# Fitting a nanobody to an aromatic surface on a MarR family regulator

An exposed strand that carries aromatic rings poses a double problem: a binder has to cover greasy side chains while satisfying the polar backbone between them. The target, a MarR family transcriptional regulator from Sphingobacteriaceae, offers such a surface, flanked by charged residues.

Target sequence: MALYRKECMPLGRNAIEVMLYAYGKPGITLSEVSRNLLHCNISQTKRTINTLVSKGVFWSFGYGKKGKPKRFYLSEEGNKHASVYLSFLNAE

Starting nanobody: QVQLVESGGSLVQPGGSLRLSCAASGRTSSIDVVGWFRQAPGKEREFVAAILWSSGITNYADSAKGRFTLSRDNTKNTVYLQMNSLKPDDTAVYYCAASDTPGDVNDPKNYNYWGQGTQVTVSS

Backbone model:
Amino acid sequence: MALYRKECMPLGRNAIEVMLYAYGKPGITLSEVSRNLLHCNISQTKRTINTLVSKGVFWSFGYGKKGKPKRFYLSEEGNKHASVYLSFLNAE
Amino acid sequence: QVQLVESGGSLVQPGGSLRLSCAASGRTSSIDVVGWFRQAPGKEREFVAAILWSSGITNYADSAKGRFTLSRDNTKNTVYLQMNSLKPDDTAVYYCAASDTPGDVNDPKNYNYWGQGTQVTVSS
């Protein structure tokens, strides 16, 4: 195998799971993902979500204040990637 | 390049309604989000509402929620801001903005394209 995959954003396993979790939802938060999906500390969850933002998978809304956490929404590219991954998950 | 033209700003009495329009032209296929911002004299530009272009998901500032509705026309590159129950506090120049790069929806610095603005005045 001589090639790195380049057509899509290369995502780690946690990033893929966060993307799929967000599919069909009106927006997700760091704490929701940390508690309910990844079961890891907020710092590691934040790094995963920031990777998805930098790769154009998420838009964000809000300031991250107490009681008003940032929410993250799949972009059009993010929705497209999630739907493709869902079809492949059934083949595993 | 994207050009944005706002329209619909007017003088209206408290409790009244207005519908603002934002028509986009040029390379509109690159637009990912359209937002509305407003600026009263002597104040900073303030987020009002935004629509994620492809998904249609809308986000509203607390001051707009329940009173304003953002939508787009499926047959045109146009978004509408329906403003109901208008108050004197809503008096401002309203700007349409668009972004082609993911970022914070409520931050005006993340928007690349801006209209010239349309004046809304709510006067008793």
């Amino acid at each position: 195998m001589a090639l790195y995959r380049k057509e899509c954003m290369p995502l780690g396993r946690n990033a893929i799971e966060v993307m799929l979790y967000a599919y069909g939802k009106p927006g997700i938060t760091l704490s929701e993902v940390s508690r309910n999906l990844l079961h890891c500390n907020i710092s590691q969850t934040k790094r995963t979500i920031n990777t998805l933002v930098s790769k154009g998978v998420f838009w964000s809304f809000g300031y991250g204040k107490k009681g008003k956490p940032k929410r993250f929404y799949l972009s059009e590219e993010g929705n497209k990637h999630a739907s493709v991954y869902l079809s492949f998950l059934n083949a595993e | 390049q994207v050009q944005l033209v706002e329209s619909g700003g007017s003088l209206v009495q408290p409790g009244g309604s207005l519908r603002l329009s934002c028509a986009a032209s040029g390379r509109t296929s690159s637009i990912d989000v359209v937002g509305w911002f407003r600026q009263a004299p002597g104040k900073e530009r303030e987020f009002v509402a935004a629509i994620l272009w492809s998904s249609g998901i809308t986000n509203y500032a607390d001051s707009a929620k329940g009173r304003f509705t953002l939508s787009r026309d499926n047959t045109k590159n146009t978004v509408y801001l329906q403003m109901n129950s208008l108050k004197p506090d809503d008096t401002a120049v309203y700007y349409c903005a668009a972004s082609d790069t993911p970022g914070d929806v409520n931050d005006p610095k993340n928007y690349n394209y801006w209209g010239q603005g349309t004046q809304v005045t709510v006067s008793s």

Numbering is sequential along each chain, with no antibody scheme. All structures and changes in binding described here are computed, not measured.

At the start, the nanobody's CDR3 forms backbone hydrogen bonds with target S60, while its side chains and those of CDR1, CDR2 and the framework cover target W59, F61 and Y73. Target K68, K70 and E76 provide charged partners.

## D104Y

D104 in CDR3 hydrogen-bonds to target S60 and forms a salt bridge with target K70. As a variant of the starting design, D104Y is predicted to be a weaker binder. It cannot be placed reliably on the target; a bulky, neutral ring may suit this polar spot poorly.

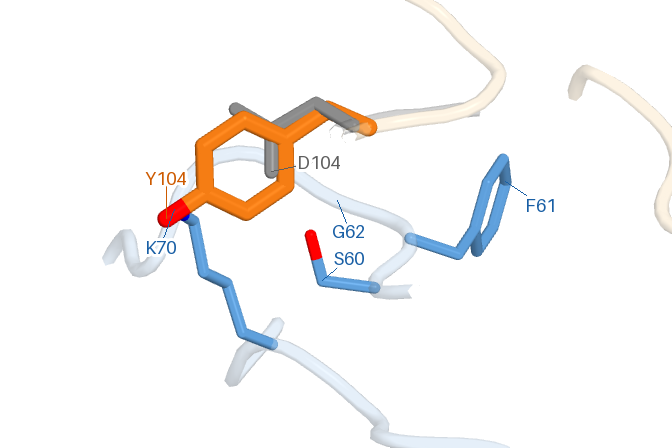
D104Y overlaid on the earlier pose near target S60 and K70, with the old side chain gray, the new one orange and target residues blue. In every panel, a dashed line is a polar contact in that particular model; the discussion ignores those that don't recur across predictions.

## I57L

I57 in CDR2 rests against target Y73. In comparison to the starting design, the binder carrying I57L shows a predicted loss of affinity. Its position on the target is uncertain, and the contacts do not explain why so conservative a substitution matters.

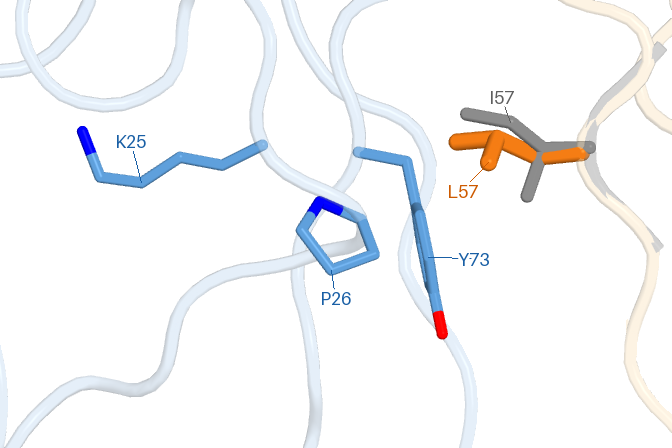
I57L overlaid on the earlier pose near target P26 and Y73.

## V33L, G103R and V105T

V33 in CDR1 touches target W59. In CDR3, G103 and V105 both make backbone hydrogen bonds with target S60, and V105 also touches target W59 and F61. The likely effect of the three substitutions is that binding gets neither stronger nor weaker, so they are not kept.

All those contacts persist, while binder D32 and K65 come near like charges on target E76 and K68, respectively. Individual gains and losses could be cancelling.

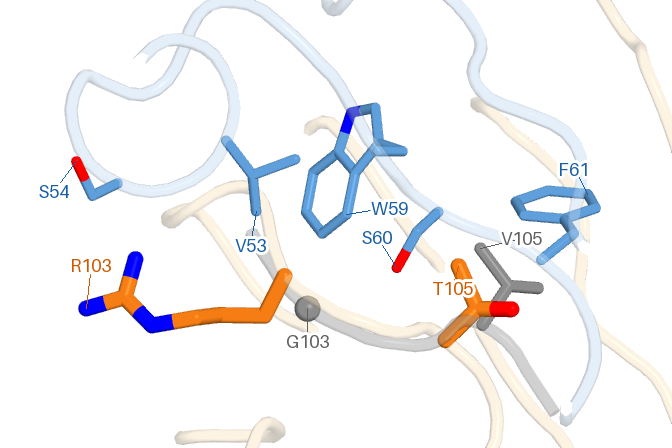
V105T and G103R beside target W59, S60 and F61.

## G103L

G103 meets target S60 through its backbone alone. With G103L included, the binder is expected to underperform the starting design. No dependable pose emerges. Since arginine is accommodated here in the preceding design, simple lack of room is an unlikely explanation.

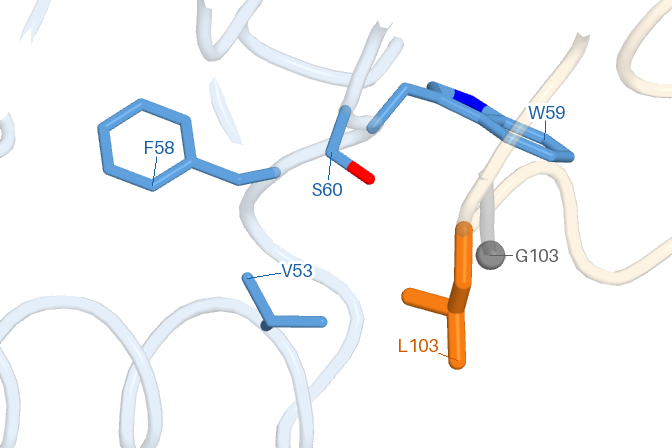
G103L overlaid on the earlier pose near target V53, W59 and S60.

## N59L, G103L and D104L

N59 in CDR2 touches target F61 and Y73 and hydrogen-bonds to the latter; G103 and D104 bond to target S60, and D104 pairs with target K70. This triple variant is predicted to be a weaker binder than the starting design. Its placement is unresolved. G103L is unfavorable alone, so the other two substitutions cannot be judged.

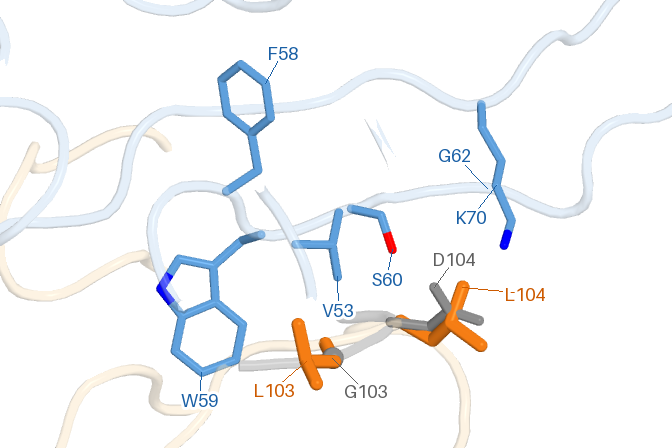
G103L and D104L overlaid on the earlier pose near target S60 and K70.

## P102R

P102 in CDR3 lies against target G56 and W59. Relative to the starting design, P102R brings a computed loss of affinity. The model settles on no clear arrangement. Proline's compact, rigid ring may shape the loop in a way that flexible arginine cannot.

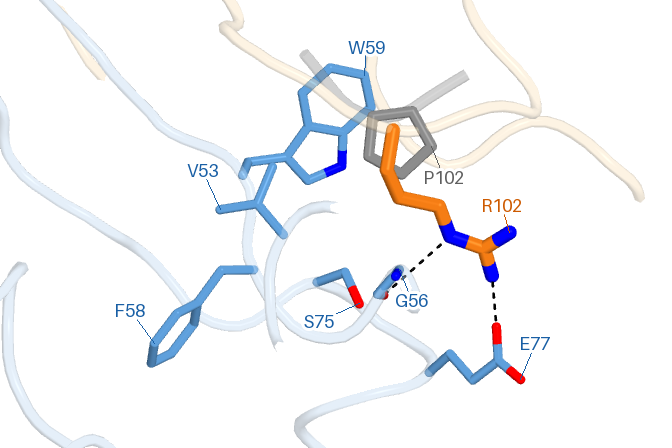
P102R near target G56, W59 and E77.

## S54L

S54 in CDR2 hydrogen-bonds to target E76. The likely effect of S54L is that binding gets weaker. No trustworthy pose results, but leucine cannot supply that bond and would probably put a greasy group beside a carboxylate.

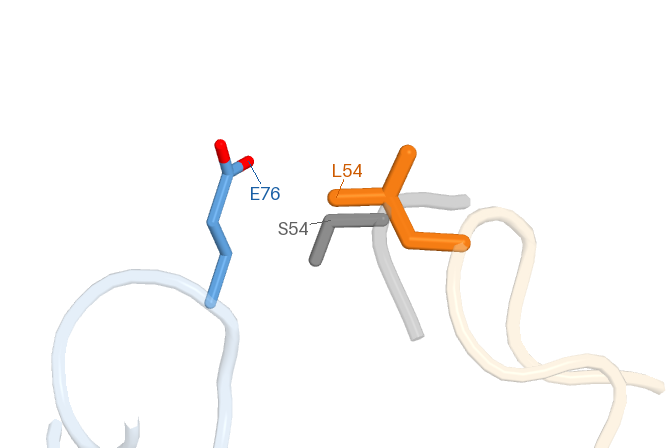
S54L beside target E76.

## P102Y

Tyrosine replaces the proline that contacts target G56 and W59. With P102Y, the binder is expected to fall behind the starting design. The binding geometry is uncertain. As with arginine, extra bulk or lost loop rigidity could be responsible.

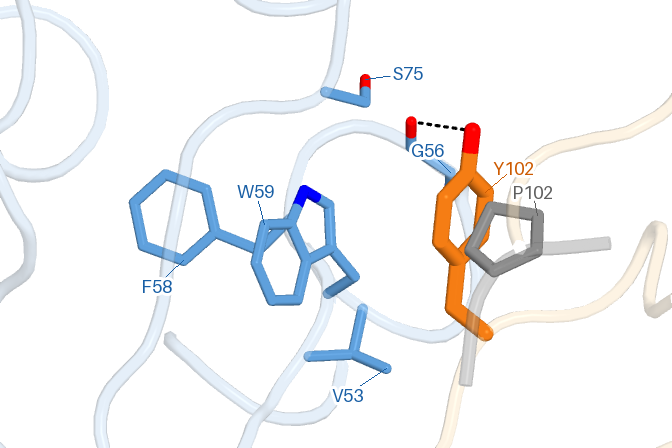
P102Y near target G56, F58 and W59.

## G103Y

Tyrosine replaces the glycine whose backbone bonds to target S60. The G103Y variant is predicted to bind more weakly than the starting design. It has no well-defined pose. Taken with G103L, this suggests that the position dislikes large hydrophobic groups, though the contacts do not show why.

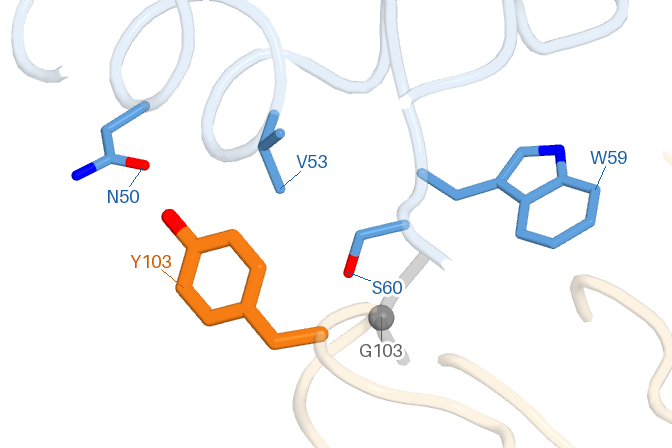
G103Y near target N50, V53 and S60.

## V105I

V105 touches target W59 and F61 and bonds to the backbone of target S60. In comparison to the starting design, the binder carrying V105I shows a large predicted gain in affinity and becomes the best design so far.

I105 keeps these contacts and also presses against target S60. Its extra methyl group probably fills space along the strand, while the retained β-branching suits an extended backbone. The gain comes although binder D104 loses its salt bridge with target K70 and binder D32 approaches the like charge of target E76.

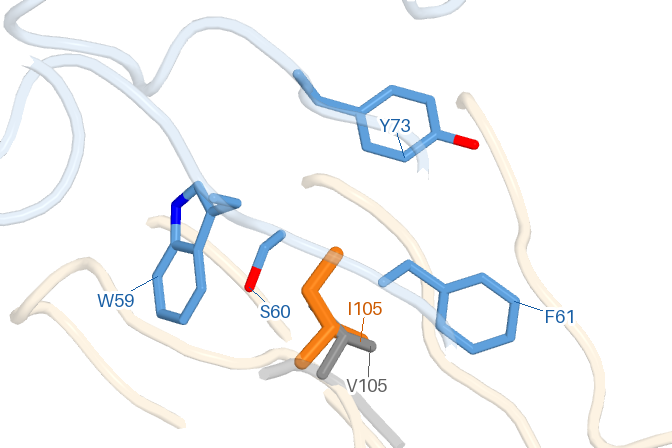
V105I beside target W59, S60, F61 and Y73.

## N106K

In the V105I design, N106 in CDR3 touches target F61 and Y63 and hydrogen-bonds to the backbone of target G62. The likely effect of N106K is that binding gets much weaker. The variant cannot be positioned with confidence. A long, positive side chain may be unwelcome near a target loop that already carries lysines.

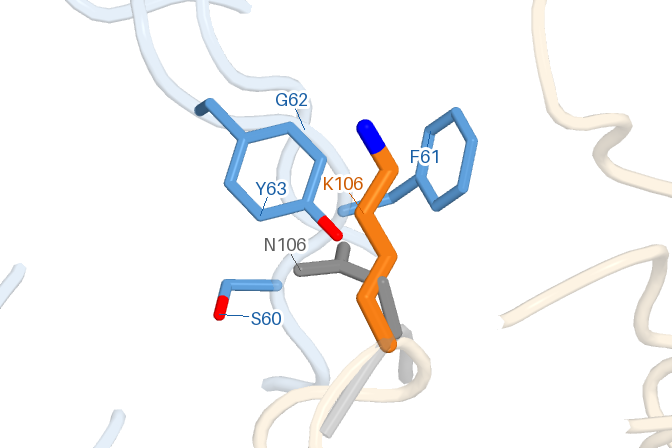
N106K overlaid on the earlier pose near target F61, G62 and Y63.

## P102V

P102 now contacts target S75 as well as G56 and W59. With P102V included, the binder is expected to underperform the best design so far.

V102 touches only target W59, and the pose shifts. Binder D32 loses its bonds to target W59 and E76, and gains at binder S54, I57 and D104 apparently do not compensate. Even a small replacement fares worse, suggesting that proline's shape or rigidity matters.

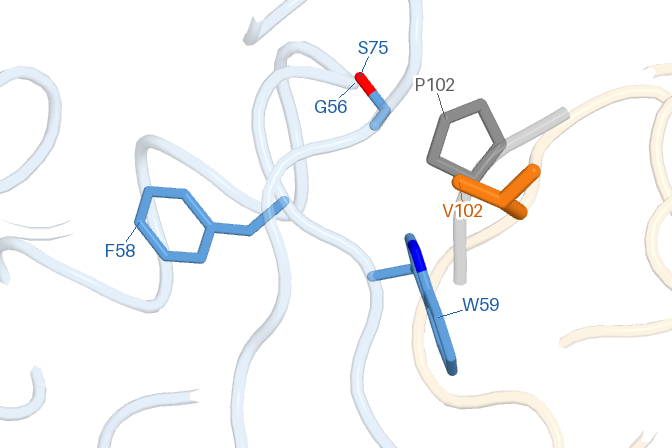
P102V near target G56, W59 and S75.

## N59F

N59 touches target F61 and Y73 and hydrogen-bonds to Y73. As a variant of the best design so far, N59F is predicted to be a stronger binder, and it is carried forward with V105I.

F59 contacts both rings without the hydrogen bond. A broad aromatic face probably suits this pair better than a small amide does. The salt bridge from binder D104 to target K70 also returns, while binder S99 loses touch with target W59.

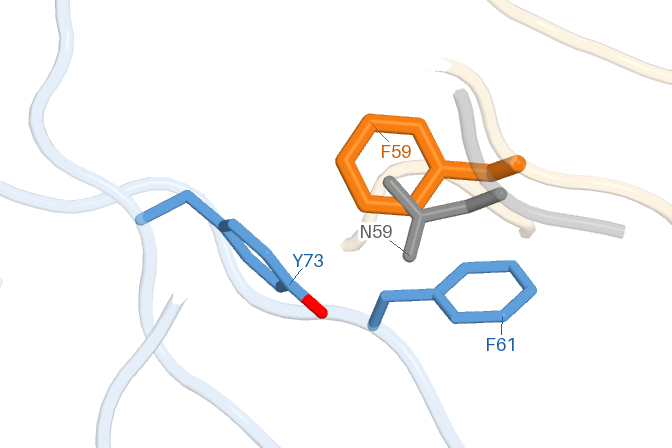
N59F beside target F61 and Y73.

## L52S

L52 in CDR2 spans target W59 and Y73. Compared with the best design so far, the binder carrying L52S shows a large predicted loss of affinity.

S52 makes no consistent contact, and binder I105 no longer presses its side chain close to target S60. Serine is probably too short and polar to cover the space between the two rings.

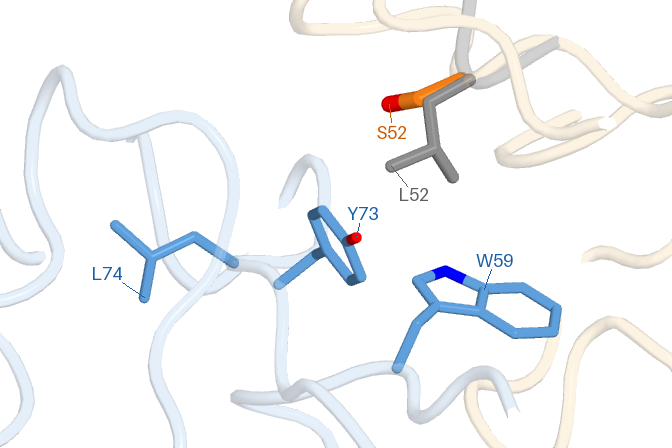
L52S near target W59 and Y73.

## G103S, I105V and N106S

G103 and I105 bond to the backbone of target S60, and I105 lies along target W59, S60 and F61. N106 touches target F61 and Y63, now hydrogen-bonding to Y63. The likely effect of these substitutions together is that binding gets weaker.

The backbone bonds survive, but V105 loses the close fit against target S60, and S106 reaches only target F61. Binder L52 also leaves target Y73. Reversing V105I is a plausible cause, although this design does not isolate it.

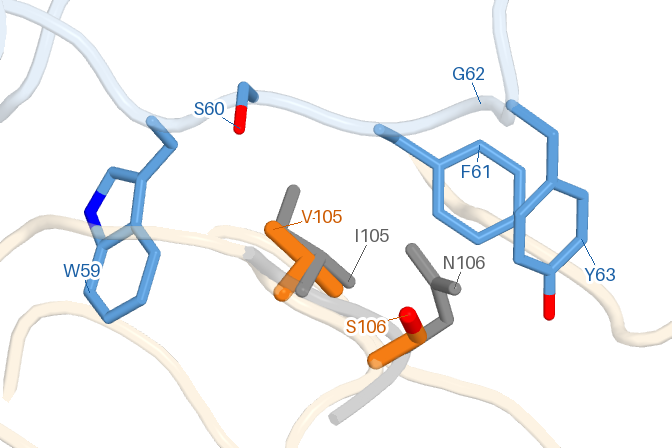
I105V and N106S beside the target stretch from W59 to Y63.

## D32E, V33L and N106S

D32 in CDR1 hydrogen-bonds to target W59 and the backbone of target E76, touching both and S75 while sitting near E76's negative charge. V33 touches target W59, and N106 contacts target F61 and Y63. With all three substitutions, the binder is expected to outbind the best design so far, and they are kept.

E32 retains both hydrogen bonds and the nearby like charge but leaves target S75. L33 stays on target W59, which binder S99 touches again. S106 contacts only target F61, and binder D104 loses its bonds to target S60 and K70. Better coverage of the tryptophan might explain the gain, but no single substitution can be credited.

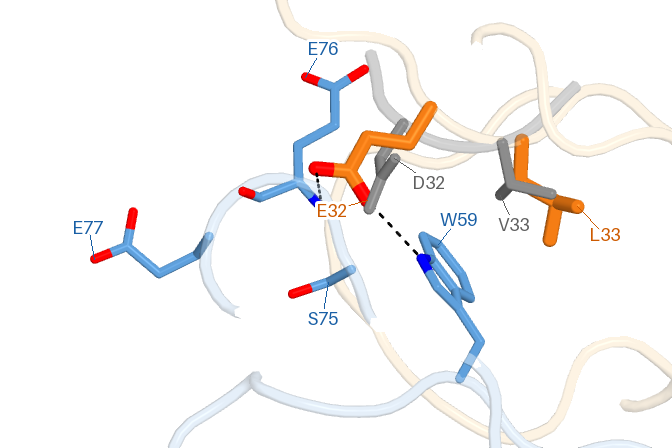
D32E and V33L near target W59, S75 and E76.

## What the target asks of a binder

The best design overall carries D32E, V33L, N59F, V105I and N106S. It has a confidently modelled interface and is predicted to bind far more strongly than the starting nanobody.

Final sequence: QVQLVESGGSLVQPGGSLRLSCAASGRTSSIELVGWFRQAPGKEREFVAAILWSSGITFYADSAKGRFTLSRDNTKNTVYLQMNSLKPDDTAVYYCAASDTPGDISDPKNYNYWGQGTQVTVSS

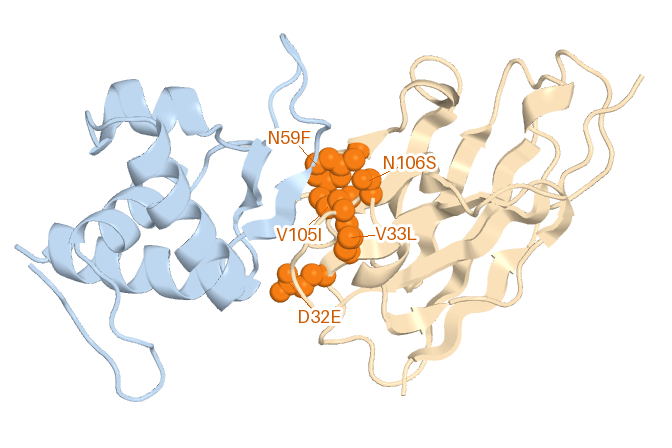
The final complex, with the target pale blue, the binder pale orange and side chains that differ from the start as orange spheres.

The predictions favor close hydrophobic coverage of target W59, F61 and Y73. On the binder, that means isoleucine at 105, leucine at 52, phenylalanine at 59 and isoleucine rather than leucine at 57. They also favor proline at 102, next to the stretch where G103 and I105 pair with the backbone of target S60.

Around this core, the preferred designs keep serine at binder 54 for target E76, an acidic residue at 32 bonding to target W59, and asparagine or serine at 106. Aspartate at 104 fares better than tyrosine, although its salt bridge appears dispensable.

The predictions argue against shrinking binder 52 to serine, replacing proline 102, placing lysine at 106, or adding large hydrophobic groups at 54, 103 or 104. Added hydrophobic surface appears most useful where it directly meets the target's rings.